Student: Our 71-residue minibinder covers a largely helical surface, hydrophobic with acidic edges, on a Limosilactobacillus HicB family antitoxin.

The target sequence is MNKVTYPAVFTKTRKGIRVDFPDLPDAFAEGDDKQLAISNAKLSLAMVIIDQQTHFEEVPTPSCRSLVEAKYPVGTVCEITVDLDQY

The starting binder is QKNKEREKKIKKIVKFLLENLEKQAKSKGVPQEKIDKIKKEAKEFVEKNIGNPDFKKKFNQFIIQFSAIIQ

Structure prediction before any mutation:
């Protein structure tokens, strides 16, 4: 089992929901609704981590949720978990 | 050998992301012809860039920009 969990910041946009990962700036997603935004966020997170592993780049340790909430008070912080082995 | 396996996983993830994009485009009435063109461009982008260290950033920006264009 190869699950990773990172805090993500959910922000409302004019067209839906934007999701950003403060620890992994290259990982971000959008969706028309929360379900699609989460689906895209999981895929983006997985892709970024696997690509960094492919290029032997360091994968950052996840920040704790409360630190991210303090830095991003406007957005809603949720933890996103993805199983890297399901792909 | 390991890099090839990880690249296959990335291509599979790209496939799933493109399926989500297609779902959004169809719900907004975008013609299938335009959807197919976007999917082809994304696949070509992946083939050209998958070995590049900045691939993940460029691909995510590419997908977001295409989502905006589908509007």

Tutor: Every structure and binding verdict here comes from computation, not measurement. Each candidate mutates the incumbent, the best binder so far.

Student: Do isoleucine 13 to valine and lysine 28 to serine make a poorer binder?

Tutor: No, a predicted equivalent, so the incumbent stays. Valine loses target Ala46 but keeps Leu43, Met47 and Tyr87. Serine drops a seemingly dispensable salt bridge to target Asp32.

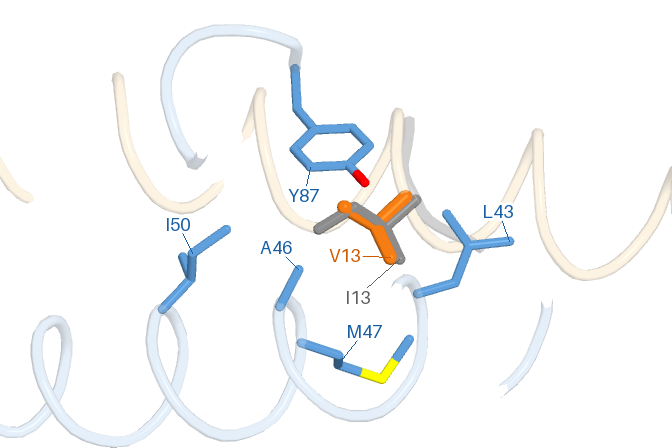
Isoleucine 13 (gray) to valine (orange), with target Leu43, Ala46 and Met47 (blue). The close-ups each come from a single predicted structure, whose polar contacts are dashed; the description keeps to bonds found in a majority of the models.

Student: A colleague thinks arginine 6 to tyrosine, phenylalanine 16 to tryptophan, asparagine 20 to leucine and lysine 57 to arginine weaken binding. Do they?

Tutor: Yes, the prediction agrees. Leucine cannot keep asparagine's hydrogen bonds to target Ser39 and Asn40, a plausible cause. Tyrosine switches hydrogen-bond partners, tryptophan keeps phenylalanine's contacts, and arginine only grazes target Asp26.

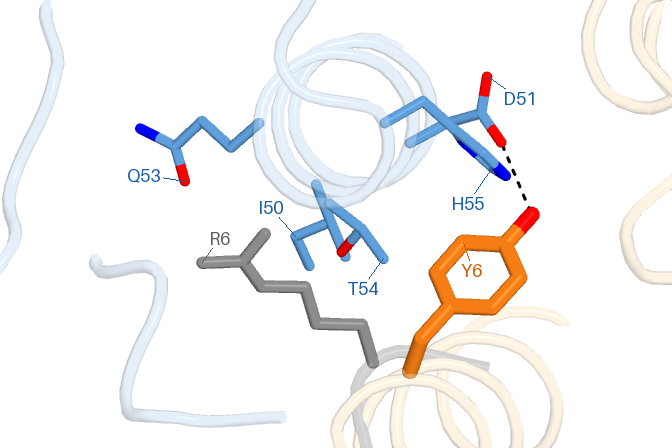
Arginine 6 to tyrosine, with target Asp51 and Gln53.

Student: Is arginine 6 to tyrosine with isoleucine 50 to serine worse?

Tutor: No, it is computed as equivalent, and is not kept. Tyrosine trades a hydrogen bond to target Gln53's backbone for one to Asp51. Binder position 50 remains peripheral.

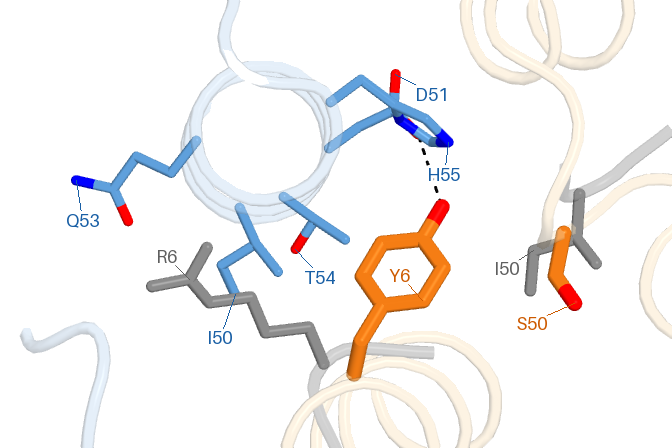
Arginine 6 to tyrosine and isoleucine 50 to serine, with target Asp51 and His55.

Student: How do isoleucine 10 to valine, isoleucine 13 to asparagine, glycine 51 to alanine and phenylalanine 59 to leucine change affinity?

Tutor: Predicted affinity falls sharply, with no reliable placement of the binder. Polar asparagine may suit target Leu43 and Met47 poorly, though no mutation is isolated.

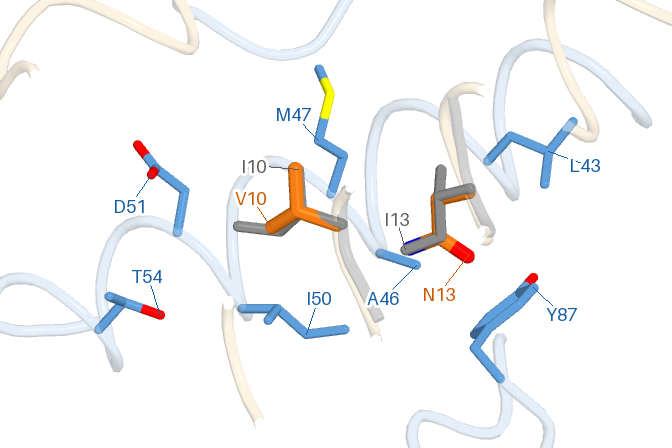
Isoleucine 13 to asparagine and isoleucine 10 to valine, overlaid on the earlier pose, with target Met47 and Ile50.

Student: Would asparagine 20 to aspartate, lysine 28 to leucine, lysine 57 to glycine and glutamine 61 to histidine be a gain or a loss?

Tutor: A predicted loss. Aspartate keeps the hydrogen bond to target Ser39 but not Asn40, perhaps because it cannot donate one. The other positions lose touch with target Asp32, Asp26 and Phe28.

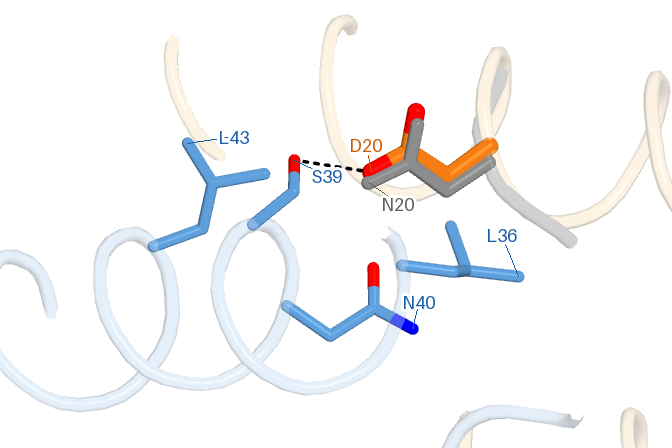
Asparagine 20 to aspartate, with target Ser39 and Asn40.

Student: Do isoleucine 10 to asparagine, isoleucine 13 to glutamine, asparagine 20 to glutamine and asparagine 52 to valine make a poorer binder?

Tutor: Yes, far poorer in the prediction, and its position is uncertain. Both isoleucines cover the target's hydrophobic stretch from Leu43 to Ile50, where amides are probably costly to bury.

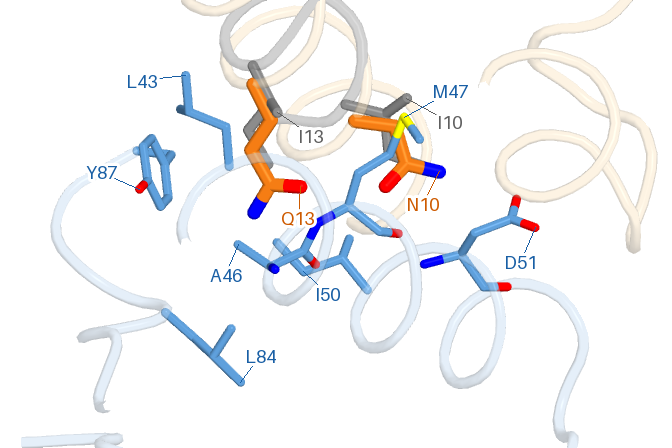
Isoleucine 13 to glutamine and isoleucine 10 to asparagine, overlaid on the earlier pose, with target Leu43 and Ile50.

Student: My colleague expects weaker binding from lysine 12 to asparagine, phenylalanine 16 to leucine, isoleucine 50 to valine and asparagine 60 to isoleucine. Your opinion?

Tutor: Modelled binding is comparable, so the incumbent stays. Leucine still covers target Leu43 and Tyr87. Isoleucine gives up hydrogen bonds to target Asp26 and Ser44 but rests against Asp26 and Phe28.

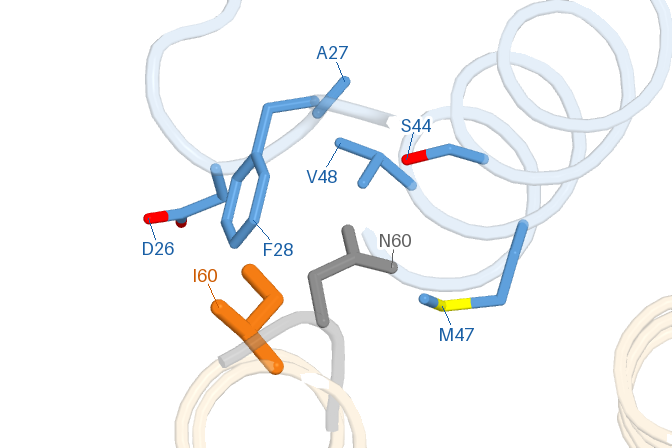
Asparagine 60 to isoleucine, with target Asp26, Phe28 and Ser44.

Student: Is asparagine 20 to aspartate with phenylalanine 59 to tryptophan worse?

Tutor: Yes, it is predicted to be worse. Aspartate again loses the bond to target Asn40, and bulky tryptophan leaves target Met47 for Leu43. Either could be responsible.

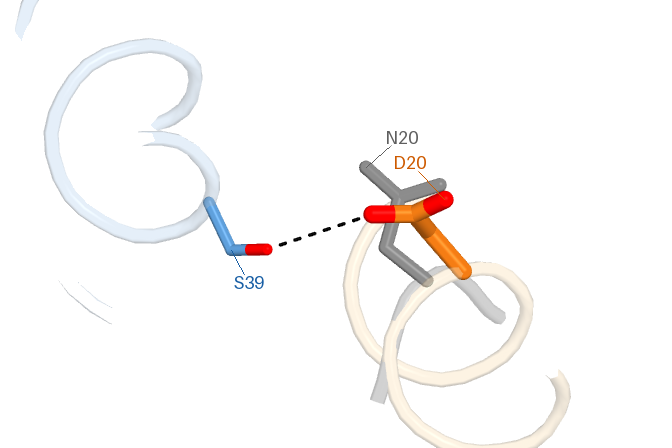
Asparagine 20 to aspartate, with target Ser39 and the old binder overlaid on the new pose.

Student: How do arginine 6 to tryptophan, lysine 12 to tryptophan, isoleucine 13 to phenylalanine and proline 53 to tyrosine change affinity?

Tutor: Expected affinity drops steeply, leaving no trustworthy complex. The rings may crowd the interface, particularly where binder Ile13 meets target Ala46.

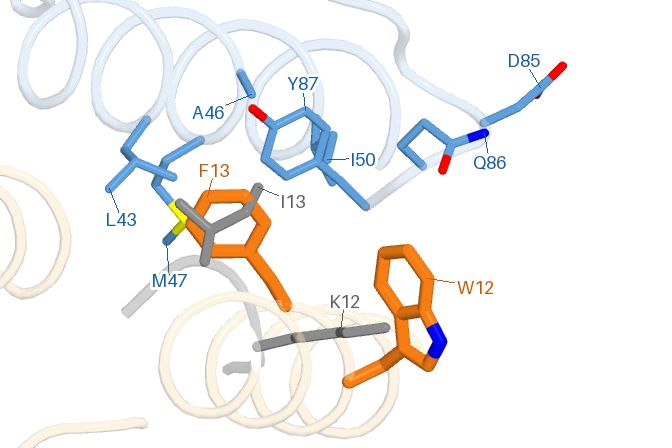
Isoleucine 13 to phenylalanine and lysine 12 to tryptophan, with target Ala46 and Tyr87.

Student: Would lysine 56 to arginine with phenylalanine 59 to isoleucine be a gain or a loss?

Tutor: A predicted gain, and this candidate becomes the incumbent. Arginine's broad charged group adds a salt bridge to target Asp26 while retaining Asp51 and Glu57. Isoleucine still meets target Met47. Their contributions cannot be separated.

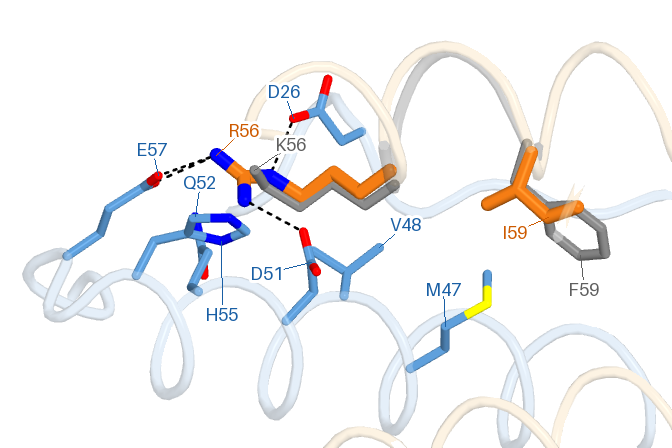
Lysine 56 to arginine and phenylalanine 59 to isoleucine, with target Asp26, Met47, Asp51 and Glu57.

Student: Do lysine 12 to asparagine and serine 67 to glutamine make a poorer binder?

Tutor: No, a better one by prediction, and both carry forward. Asparagine replaces packing against target Tyr87 with a hydrogen bond to its backbone. Glutamine, longer than serine, reaches target Glu30's backbone. Either bond may help.

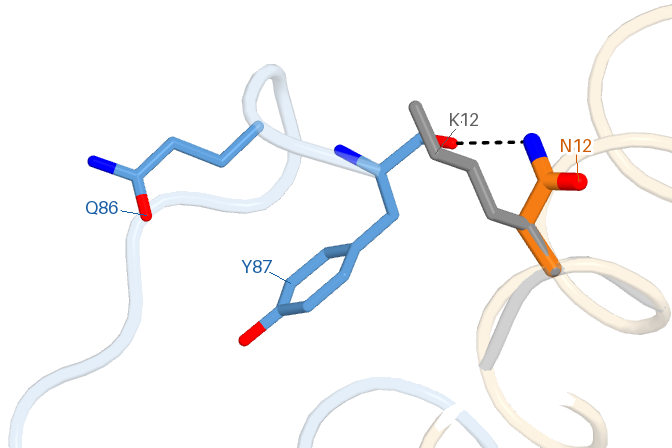
Lysine 12 to asparagine, with target Gln86 and Tyr87.

Student: Do phenylalanine 16 to leucine and glutamine 24 to glutamate weaken binding, as my colleague suspects?

Tutor: Yes, computed binding weakens. Leucine keeps its contacts and appears tolerated earlier, so suspicion falls on glutamate's negative charge beside target Asp32.

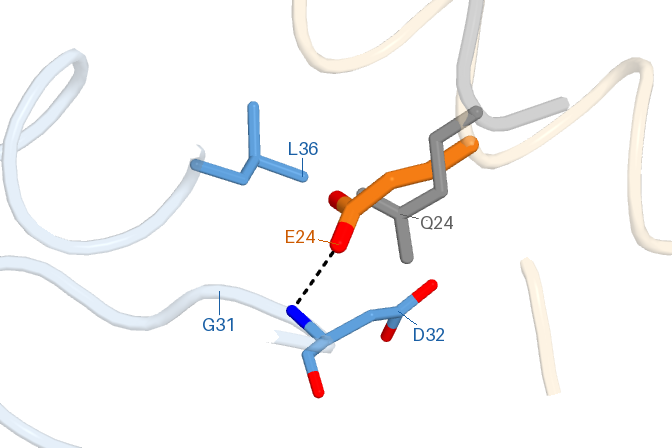
Glutamine 24 to glutamate, with target Asp32 and Leu36.

Student: Is valine 14 to lysine with proline 53 to glycine worse?

Tutor: Yes, far worse in the model. Neither original residue makes much target contact, yet the binder shifts. Added charge or a looser loop might disturb its fold.

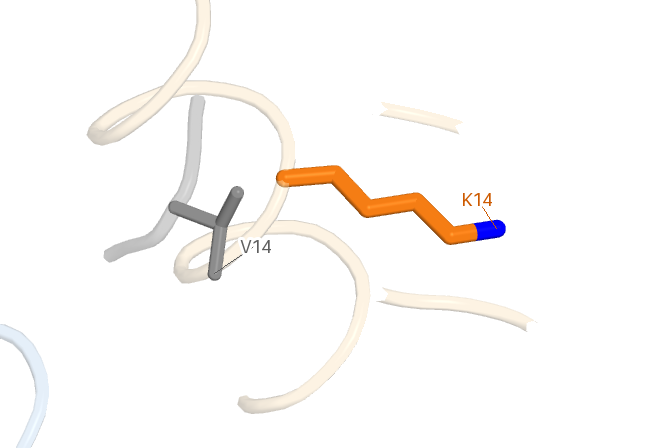
Valine 14 to lysine, with the old binder overlaid on the new pose.

Student: How do arginine 6 to leucine, valine 14 to methionine, proline 53 to glycine and lysine 57 to serine change affinity?

Tutor: They are expected to lower it. Leucine loses the hydrogen bond to target Gln53's backbone, and serine the salt bridge to target Asp26. Glycine may also loosen the loop.

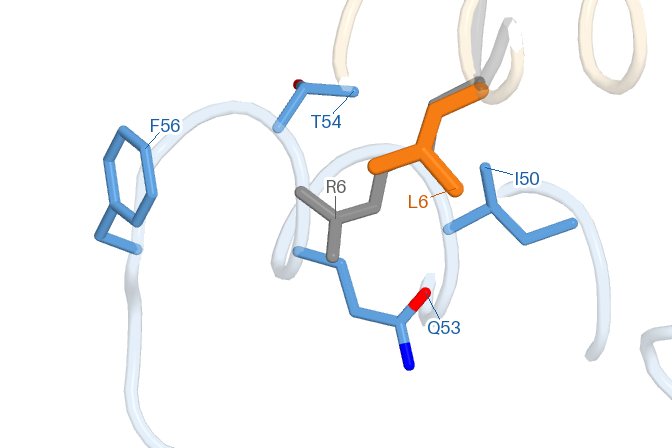
Arginine 6 to leucine, with target Ile50, Gln53 and Thr54.

Student: Would isoleucine 10 to leucine, alanine 42 to glycine, asparagine 52 to serine and glutamine 71 to asparagine be a gain or a loss?

Tutor: A predicted gain, and all are kept. Leucine retains target Met47, Ile50 and Asp51, while serine's backbone gains a hydrogen bond to target His55. Glycine makes no lasting contact, and asparagine loses a bond to target Asp32, so contacts explain this only partly.

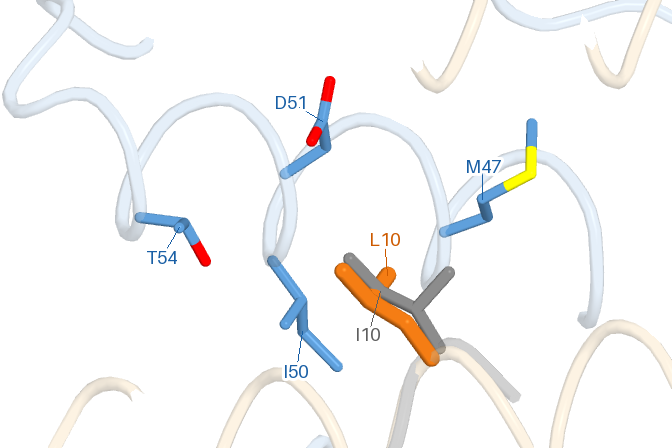
Isoleucine 10 to leucine, with target Met47, Ile50 and Asp51.

Student: Do glutamine 24 to asparagine and arginine 56 to tyrosine make a poorer binder?

Tutor: Yes, predicted binding is far poorer. Neutral tyrosine forfeits the salt bridges to target Asp26, Asp51 and Glu57, probably the larger cost, though the shorter asparagine also loses target Asp32.

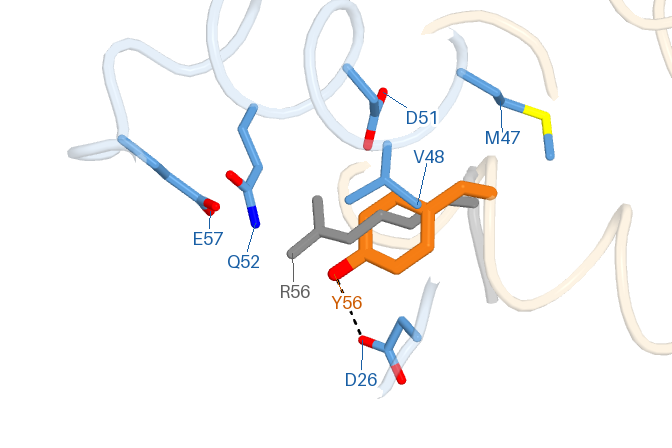
Arginine 56 to tyrosine, with target Asp26, Asp51 and Glu57.

Student: Which candidate is best overall?

Tutor: The incumbent carrying Leu10, Asn12, Gly42, Ser52, Arg56, Ile59, Gln67 and Asn71. It is predicted to bind far better than the start, with a confidently modelled interface.

Its sequence is QKNKEREKKLKNIVKFLLENLEKQAKSKGVPQEKIDKIKKEGKEFVEKNIGSPDFRKKINQFIIQFQAIIN

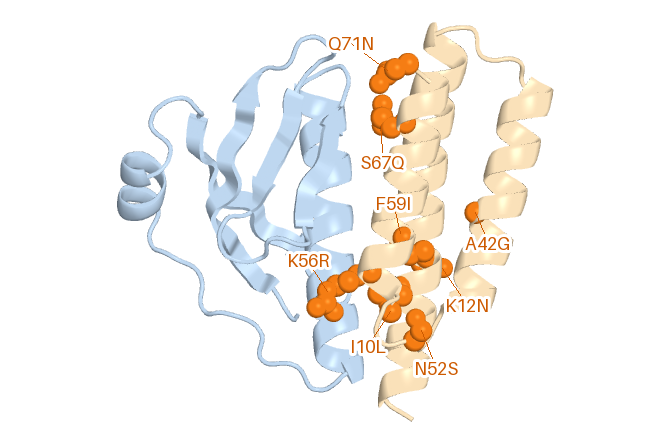
The final complex, with the target pale blue, the binder pale orange and mutated side chains as orange spheres.

Student: What does this target want from a binder?

Tutor: The predictions favor medium-sized aliphatic side chains at binder positions 10, 13 and 59, over the target's Leu43, Met47 and Ile50. Around them, they favor arginine at 56 facing the target's acidic cluster, and amides for hydrogen bonding: binder Asn20 to target Ser39 and Asn40, binder Gln24 to target Asp32, and binder Asn12 to target Tyr87's backbone.

Because the mutations come in groups, the cautions are inferences. On the binder, avoid polar residues at 10 and 13, a large ring at 13, negative charge at 20 or 24, lysine at 14, glycine at 53 and losing the positive charge at 56.